# Designing a nanobody against a bacterial MBL fold metallo-hydrolase

Target, a bacterial MBL fold metallo-hydrolase: MIIHTIHVGITQTNCYVVGCEETHEGVVIDPGGHPQRILKVVEESGLTIRYILNTHCHFDHMGANAEIVAATGAPLALHPAELPMLQARGGAALFGVQVNESPMPDIELEPGQVLKVGTLRFQVLHTPGHSPGSVTFYSEEEGVAFDGDVLFQMGIGRTDLPGGSFDTLMHSIREVLFTMPDETTIYSGHGPKTTVGHEKRSNPWLK

Starting nanobody binder, numbered sequentially along the chain: QVQLQESGGGLVQPGGSLRLSCAASGTLFRLLELGWYRQAPGKERELVASITAFGITNYAESVEGRFTISRDNVKNTLYLQMNSLKPEDTAMYYCRDIEGGSWGQGTQVTVSS

In silico complex, binder last:
């Protein structure tokens, strides 16, 4: 599995360019800003992009959707509960920030759906709480998950934005993410990667 | 990445007060969710208090009513006002950009009887 992490936009969102080593098919996860920087990584990696994925549709995760769709021709995929936020430009106005309008998704994700990227398989898991339609892209075979803003190293996603719920987020962490093997690497939407095992043991928000 | 520097720790008697500061540089401070954590010798780091970009606060039960977290978005500074200090508050105190994962170097608070 090829994984490139690109820090994008004013919030330094982790945009992931992920690819199959065998077929060079890939995905772009959460293109939140800096579209030319993302596209340079895609070109230099030699990846053919099969999906543009949003874990959720806050502005810092969707802000470059239009540019990446236009440049790659790849379908945009996200959970339909995120559509109100997507259509509101990811809530950028709450922060005094402007982002481009996103195209509508070509694919509305469903929990339990499997996305195939070359030989890679990503299970779509519903992990709400930070937002109502937050999803996690989980590769069991590779032992990795891209969870957006659900679980951080020594932190959790905020729940004070529209559609957020602390109790729902805690349920998603404990009953979805923490059912994965402890060695599973979590690629969060911000900050450093972590593991399920580390956060079970040490995360002060979850004790 | 944001860089964080704590200050204001020291030695204080029980019942005393301290004000911790955390200066931030390298990103848009007004957008950050920030927290104070502490670690006593031989213990895990624990959350003390947090504050969102919109000023919504959260406190550990052990410090609620005694500690106050605040932020100054003009000076790019996070504060922790600690009143009615107890010996169990003795720890290294860290500020953190909760989403971005950055830690400061810490400032020692020692409450001795």
């Amino acid at each position: 599995m090829i994984i490139h992490t690109i820090h994008v936009g004013i919030t330094q969102t982790n945009c992931y360019v992920v690819g199959c080593e065998e077929t060079h098919e890939g995905v772009v996860i959460d293109p939140g800003g800096h579209p030319q920087r993302i596209l340079k990584v895609v070109e230099e990696s030699g990846l053919t992009i099969r999906y543009i994925l949003n874990t959720h549709c806050h502005f810092d995760h969707m802000g470059a959707n239009a540019e990446i769709v236009a440049a790659t021709g790849a379908p945009l995929a996200l959970h339909p509960a995120e559509l109100p936020m997507l259509q509101a430009r990811g809530g950028a106005a709450l922060f005094g920030v402007q982002v481009n309008e996103s195209p509508m998704p070509d694919i509305e994700l469903e929990p339990g759906q499997v996305l195939k990227v070359g030989t890679l398989r990503f299970q779509v898991l519903h992990t709400p709480g930070h937002s109502p339609g937050s999803v996690t892209f989980y590769s069991e075979e590779e032992g990795v998950a891209f969870d957006g803003d659900v679980l951080f190293q020594m932190g959790i996603g905020r729940t004070d934005l529209p559609g957020g719920s602390f109790d729902t987020l805690m349920h998603s962490i404990r009953e979805v993410l923490f059912t994965m093997p402890d060695e599973t690497t979590i690629y969060s939407g911000h900050g450093p990667k972590t593991t399920v095992g580390h956060e079970k043991r040490s995360n002060p928000w979850l004790k | 990445q944001v860089q964080l520097q704590e200050s204001g720790g020291g030695l204080v008697q029980p019942g005393g007060s301290l004000r911790l500061s955390c200066a931030a540089s390298g990103t848009l401070f007004r957008l950050l969710e920030l927290g104070w954590y502490r670690q006593a010798p031989g213990k895990e780091r624990e959350l003390v208090a947090s504050i969102t970009a919109f000023g919504i606060t959260n406190y550990a039960e052990s410090v609620e009513g005694r500690f106050t977290i605040s932020r100054d978005n003009v000076k790019n500074t996070l504060y922790l006002q600690m009143n009615s200090l107890k010996p169990e508050d003795t720890a290294m105190y860290y500020c953190r950009d909760i989403e971005g994962g950055s830690w400061g170097q810490g400032t020692q608070v020692t409450v001795s009887s």

All structures and outcomes here are predictions from a structural model, unverified by measurement.

## The binder's CDR2 and CDR1 loops

Q: In trial 1, is Asn58 to Gln a gain or a loss for predicted binding?

A: Seemingly neither. This binder CDR2 residue only grazes target Trp205 with either amide side chain, so the extra length probably has little to act on. The starting design remains the template, the best design so far, on which each trial builds.

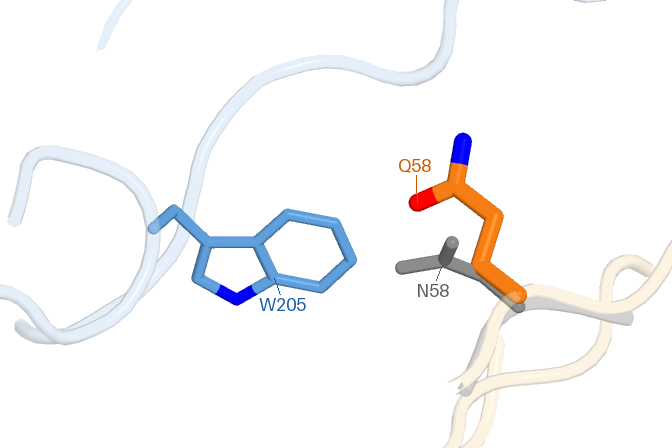
Asn58 to Gln beside target Trp205, with the old side chain gray, the new one orange and target residues blue. The close-ups each come from a single predicted structure, whose polar contacts are dashed; only those that persist from model to model count as bonds in the text.

Q: Do Arg30 to Tyr and Glu33 to Arg, together in trial 2, help or harm predicted binding?

A: They harm it greatly, and both are dropped. In CDR1, Tyr30 keeps the hydrogen bond to the target's Phe95 backbone, while Arg33 bonds to the target's Ile156 backbone and lies against its Arg158. Binder Leu31 loses target Ile10, and binder Thr52 loses target Asp160. Adjacent arginines may repel, but neither edit is tested alone.

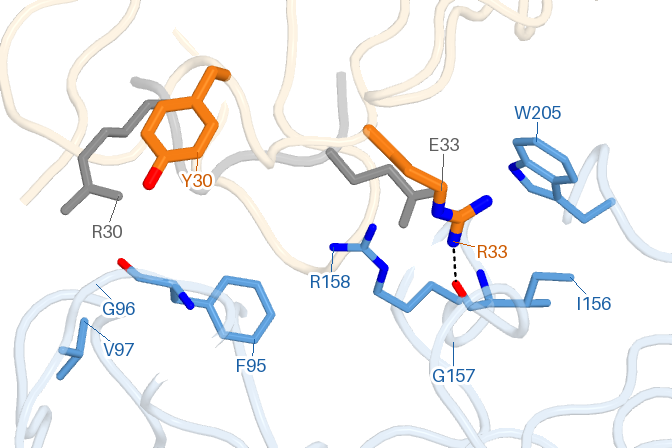
Glu33 to Arg and Arg30 to Tyr, with target Phe95, Ile156, Arg158 and Trp205.

Q: How does predicted affinity change in trial 3, with Leu28 to Ile and Glu33 to Asn?

A: It rises, and both edits enter the template. Ile28 rests against target Ile10, which leucine only brushed. Asn33 contacts and hydrogen-bonds to target Arg158, which glutamate hardly reached despite its opposite charge. Closer nonpolar contact and a well-placed amide could each contribute.

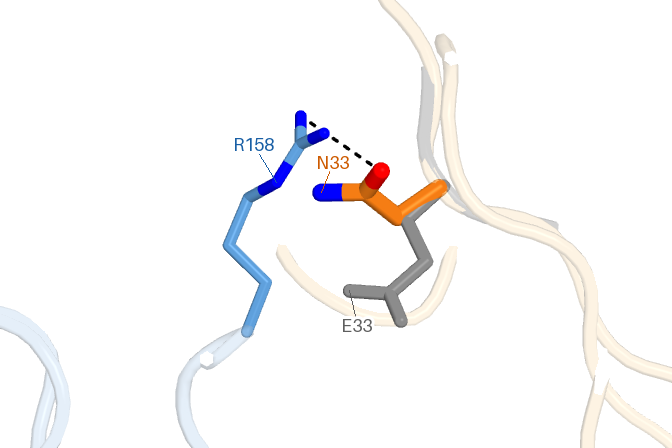
Glu33 to Asn beside target Arg158.

Q: How does Arg30 to Met, in trial 4, alter the modelled interaction?

A: The interaction is diminished, so Arg30 stays. Methionine cannot replace arginine's hydrogen bond to the target's Phe95 backbone and finds no lasting contact, suggesting that this position needs a donor. Binder Ile56 also slips off target Asp160.

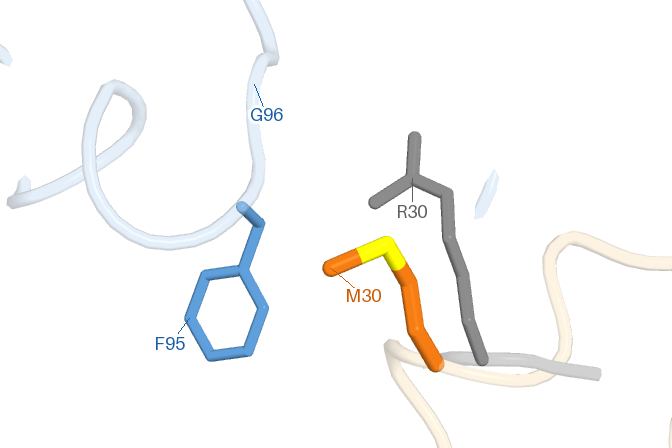
Arg30 to Met near target Phe95 and Gly96.

## Position 54 and the CDR3 loop

Q: Is trial 5, Phe54 to Gly with Gly101 to Asn, a predicted gain or loss?

A: Seemingly a large loss, and the template stands. In CDR2, Phe54 covers the target's hydrophobic Leu94, Phe95 and Leu161, while Gly101 in CDR3 skims target Pro192. The variant cannot be placed reliably on the target. Removing the ring or restricting the flexible glycine site could be responsible.

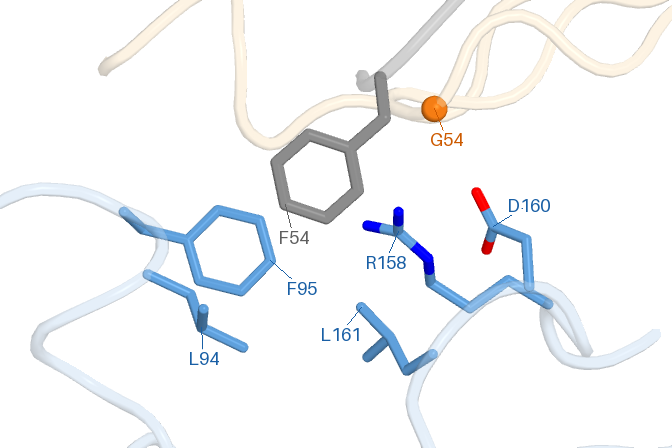
Phe54 to Gly, with target Leu94, Phe95 and Leu161.

Q: Does Phe54 to Leu, in trial 6, help or harm predicted binding?

A: It helps, and Leu54 joins the template. Leucine retains target Phe95 but gives up Leu94 and Leu161, and binder Glu99 comes near the like-charged target Asp149. These contacts do not explain the gain, though a smaller hydrophobic group may fit more comfortably.

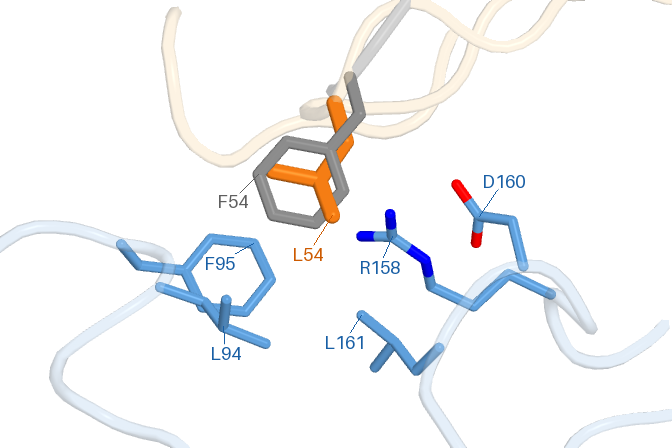
Phe54 to Leu, with target Leu94, Phe95 and Leu161.

Q: What happens to predicted affinity in trial 7, with Arg96 to Met and Gly100 to Asp?

A: It falls steeply, and neither CDR3 edit is kept. Arg96 hydrogen-bonds to the target backbone at Gln153 and Met154, and Gly100 lightly meets target Gly191 and Pro192. No dependable binding arrangement emerges for the variant. Methionine's side chain cannot donate those bonds, and aspartate adds bulk and charge, so either may matter.

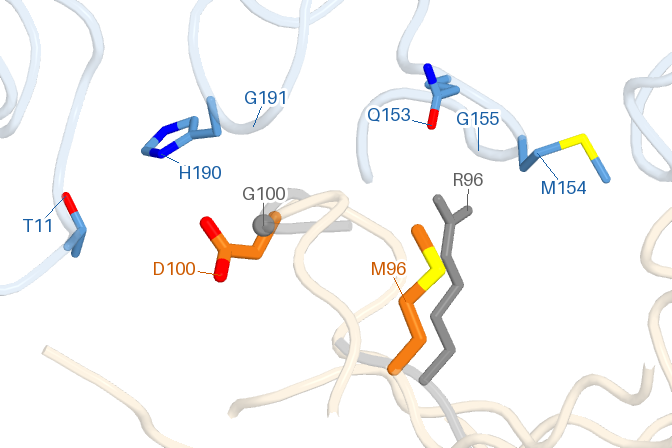
Arg96 to Met and Gly100 to Asp, with target Gln153, Met154, His190 and Gly191.

## The contacts around target Asp160 and Phe95

Q: How do Leu54 to Ile and Ile56 to Asn, in trial 8, alter the modelled interaction?

A: They leave its strength about the same, and the template is unchanged. Ile54 keeps target Phe95 and also reaches Asp160, to which Asn56 adds a hydrogen bond. Meanwhile, binder framework Glu44 loses its salt bridge to target Lys207. The gains and losses may cancel.

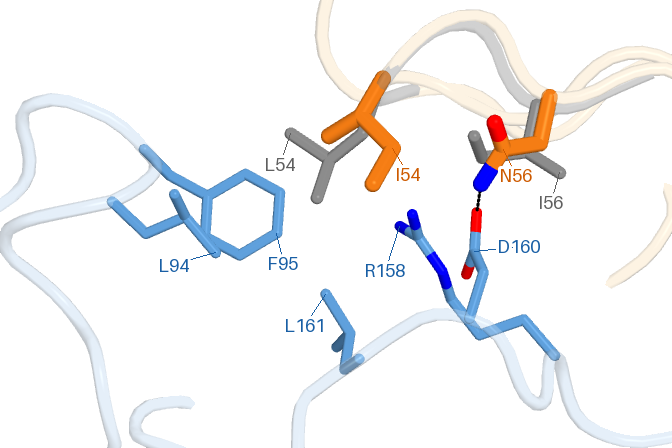
Leu54 to Ile and Ile56 to Asn, with target Phe95 and Asp160.

Q: Is Ile56 to Gly, in trial 9, a gain or a loss for predicted binding?

A: Seemingly a wash, so Ile56 remains. Removing this CDR2 side chain leaves only faint contact with target Asp160, and binder Arg96 and Ile98 lose some packing. A hydrophobic group against a carboxylate probably contributes little to begin with.

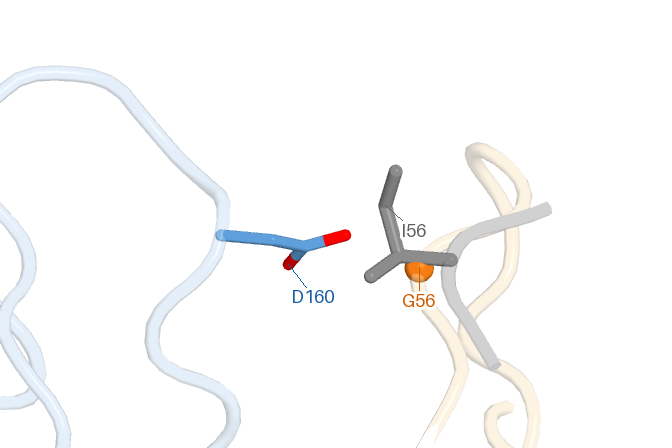
Ile56 to Gly beside target Asp160.

Q: Do Arg30 to Tyr and Ala53 to Asp, in trial 10, help or harm predicted binding?

A: They harm it and are discarded. Asp53 in CDR2 turns slight contacts into packing with target Phe95 and a salt bridge to target Arg158. However, Tyr30 lacks arginine's bond to the Phe95 backbone, binder Asn33 loses its bond to Arg158, and binder Leu54 leaves Phe95. The new bridge may displace better contacts, although the two edits cannot be separated.

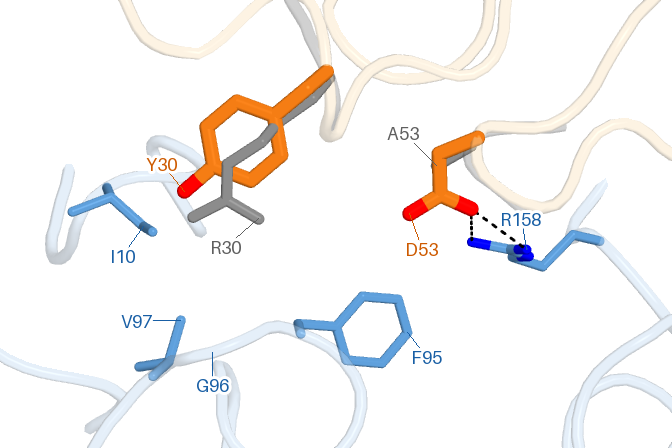
Arg30 to Tyr and Ala53 to Asp, with target Ile10, Phe95 and Arg158.

## CDR3 and the contacts around target Arg158

Q: How does predicted affinity respond to Glu99 to Asp in trial 11?

A: It falls sharply, so Glu99 stays. Glutamate lies against target Phe152 and His190, despite nearby Asp149. The shorter aspartate instead forms a salt bridge with target Arg158, and the binder shifts. New hydrogen bonds appear, but binder Arg30, Leu31 and Asn33 each lose an established contact. Glutamate's reach seems to help hold the binder in place.

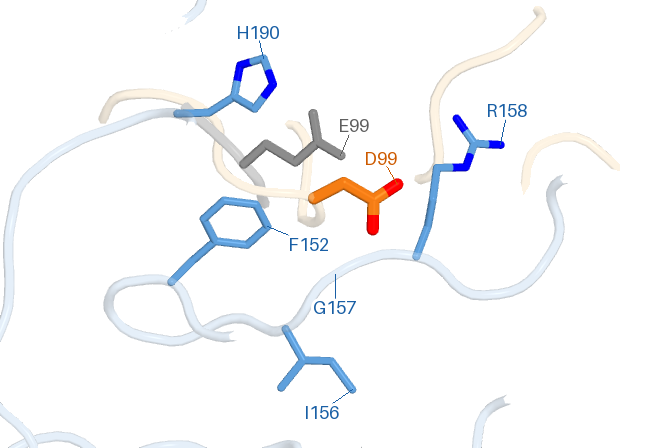
Glu99 to Asp, with target Phe152, Arg158 and His190.

Q: How does Ile98 to Ser, in trial 12, alter the modelled interaction?

A: It is greatly diminished, and Ile98 is retained. The small, polar serine still contacts target Trp205, but the binder moves. Its framework Tyr37 loses a hydrogen bond to the target's Met154 backbone, and its Leu31 leaves target Ile10. Isoleucine's bulk probably supports the original orientation.

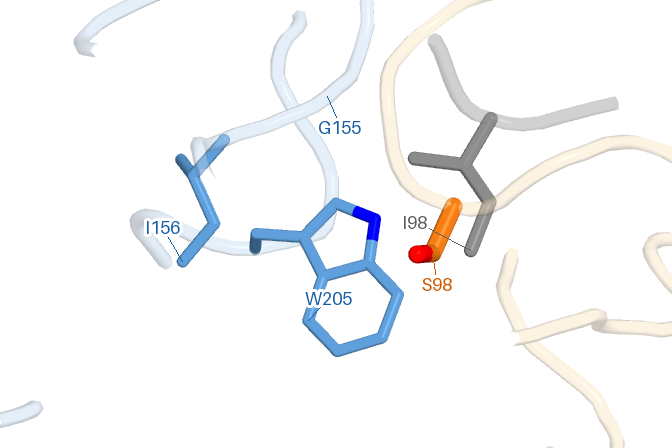
Ile98 to Ser, with target Gly155, Ile156 and Trp205.

Q: Is trial 13, Asn33 to Leu with Leu54 to Phe, a predicted gain or loss?

A: Seemingly a large loss, and neither edit is kept. Leu33 touches target Arg158 but cannot make asparagine's hydrogen bond. Phe54 keeps target Phe95 and regains Leu161, while binder Glu99 trades target His190 for Arg158. Trial 6 suggests that restoring phenylalanine carries some cost, and the missing bond may add to it.

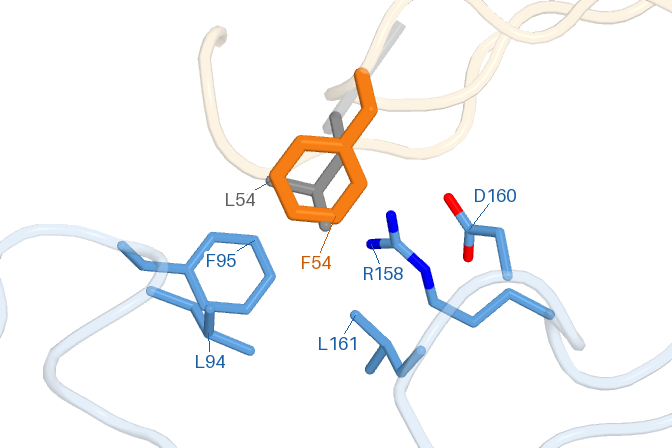
Leu54 to Phe, with target Phe95, Arg158 and Leu161.

## CDR3 beside target Met154 and His190

Q: Does Arg96 to Tyr, in trial 14, help or harm predicted binding?

A: It helps, and Tyr96 enters the template. Like arginine, tyrosine lies against target Met154 and bonds to the Gln153 backbone. The bond to the Met154 backbone goes, as does binder Ile98's contact with target Trp205. A rigid, uncharged ring may suit the methionine well enough to outweigh those losses.

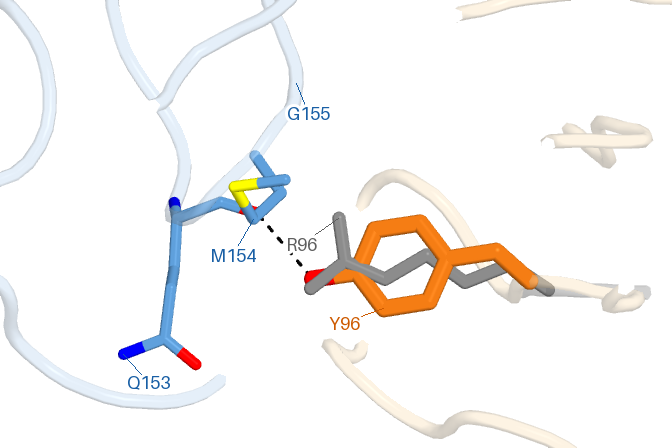
Arg96 to Tyr, with target Gln153, Met154 and Gly155.

Q: What does Tyr96 to Leu, in trial 15, do to predicted affinity?

A: It drops steeply, so Tyr96 stays. Leucine scarcely reaches target Met154 and has no donor for the Gln153 backbone. Binder Thr52 and Leu54 also lose contact with target Arg158 and Phe95, respectively. Hydrophobicity alone appears insufficient here, since arginine and tyrosine both offer reach and a donor.

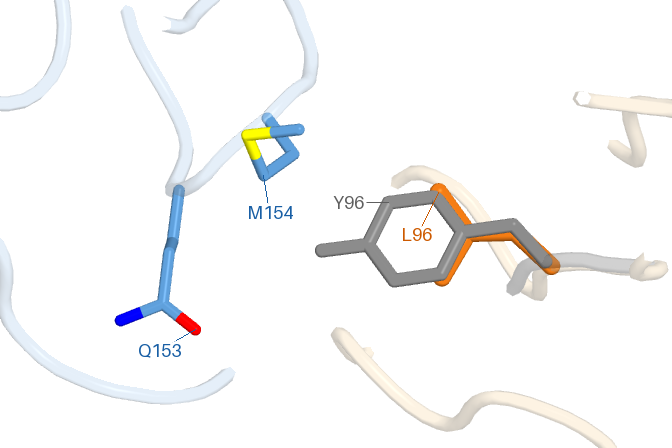
Tyr96 to Leu, with target Gln153 and Met154.

Q: How does Glu99 to Tyr, in trial 16, alter the modelled interaction?

A: It is strongly diminished, and the template stands. Tyrosine removes the like-charge pairing with target Asp149, keeps the Phe152, His190 and Gly191 contacts, and adds Gly157 and Arg158. The contacts do not account for the loss. With aspartate also faring poorly, the site may require glutamate's particular length and shape.

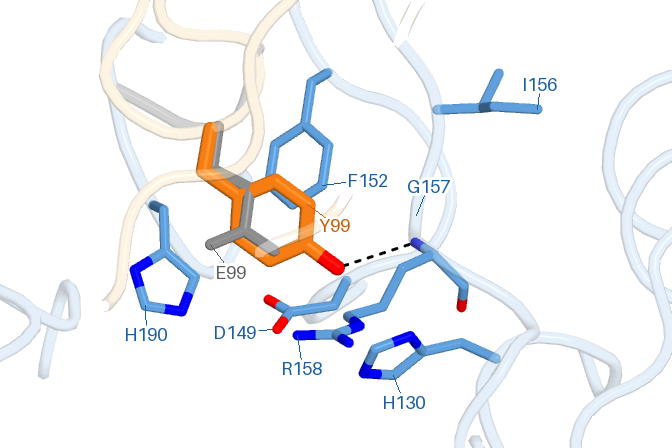
Glu99 to Tyr, with target Asp149, Phe152, Arg158 and His190.

Q: Is trial 17, Glu99 to Tyr with Gly100 to Tyr, a predicted gain or loss?

A: Seemingly a large loss, and both edits are dropped. No trustworthy placement is found for a binder with two rings in this stretch, which in the template meets target Phe152, His190 and Gly191. Tyr99 alone is already costly but can still be placed, so Tyr100 may add crowding.

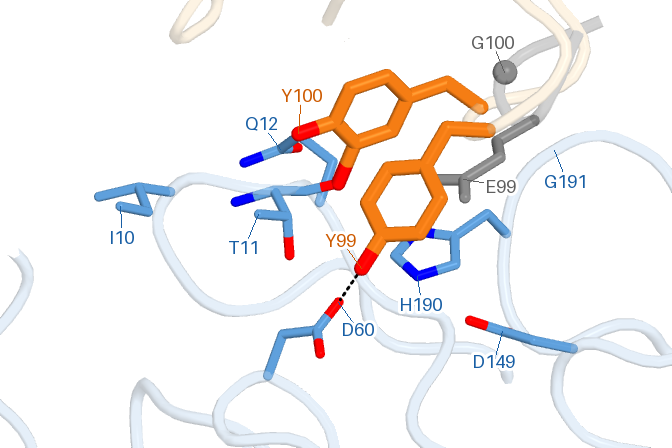
Glu99 to Tyr and Gly100 to Tyr, with target Asp149, His190 and Gly191.

## What this target wants from a binder

The best design carries Leu28 to Ile, Glu33 to Asn, Phe54 to Leu and Arg96 to Tyr. It is predicted to bind far better than the start, and its interface is modelled with confidence.

Final binder: QVQLQESGGGLVQPGGSLRLSCAASGTIFRLLNLGWYRQAPGKERELVASITALGITNYAESVEGRFTISRDNVKNTLYLQMNSLKPEDTAMYYCYDIEGGSWGQGTQVTVSS

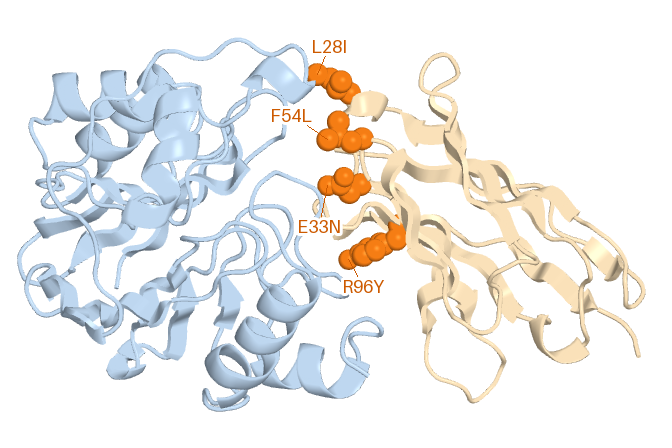
The final complex, with the target pale blue, the binder pale orange and side chains that differ from the start as orange spheres.

In CDR1, the predictions favor branched hydrophobic residues at 28 and 31 against target Ile10, Arg30 as a donor to the Phe95 backbone, and a small amide at 33 for Arg158. In CDR2, they favor leucine over phenylalanine at 54 beside target Phe95, while the unedited Thr52 bonds to target Asp160. Positions 56 and 58 appear tolerant.

In CDR3, they favor Tyr96, with its ring against target Met154 and a bond to the Gln153 backbone, along with a bulky Ile98 and Glu99 against target Phe152 and His190. Glycine looks safest at 100 and 101, although those positions change only in paired edits. Binder framework residues Tyr37, Leu47 and Trp103, never edited, cover target Met154, Pro204 and Trp205.

The predictions disfavor side chains without a donor at 30 or 96, a small polar residue at 98, and aspartate or tyrosine at 99. Extra contacts with target Arg158 also deserve caution: every variant in which binder residue 53 or 99 gains one is predicted to bind worse.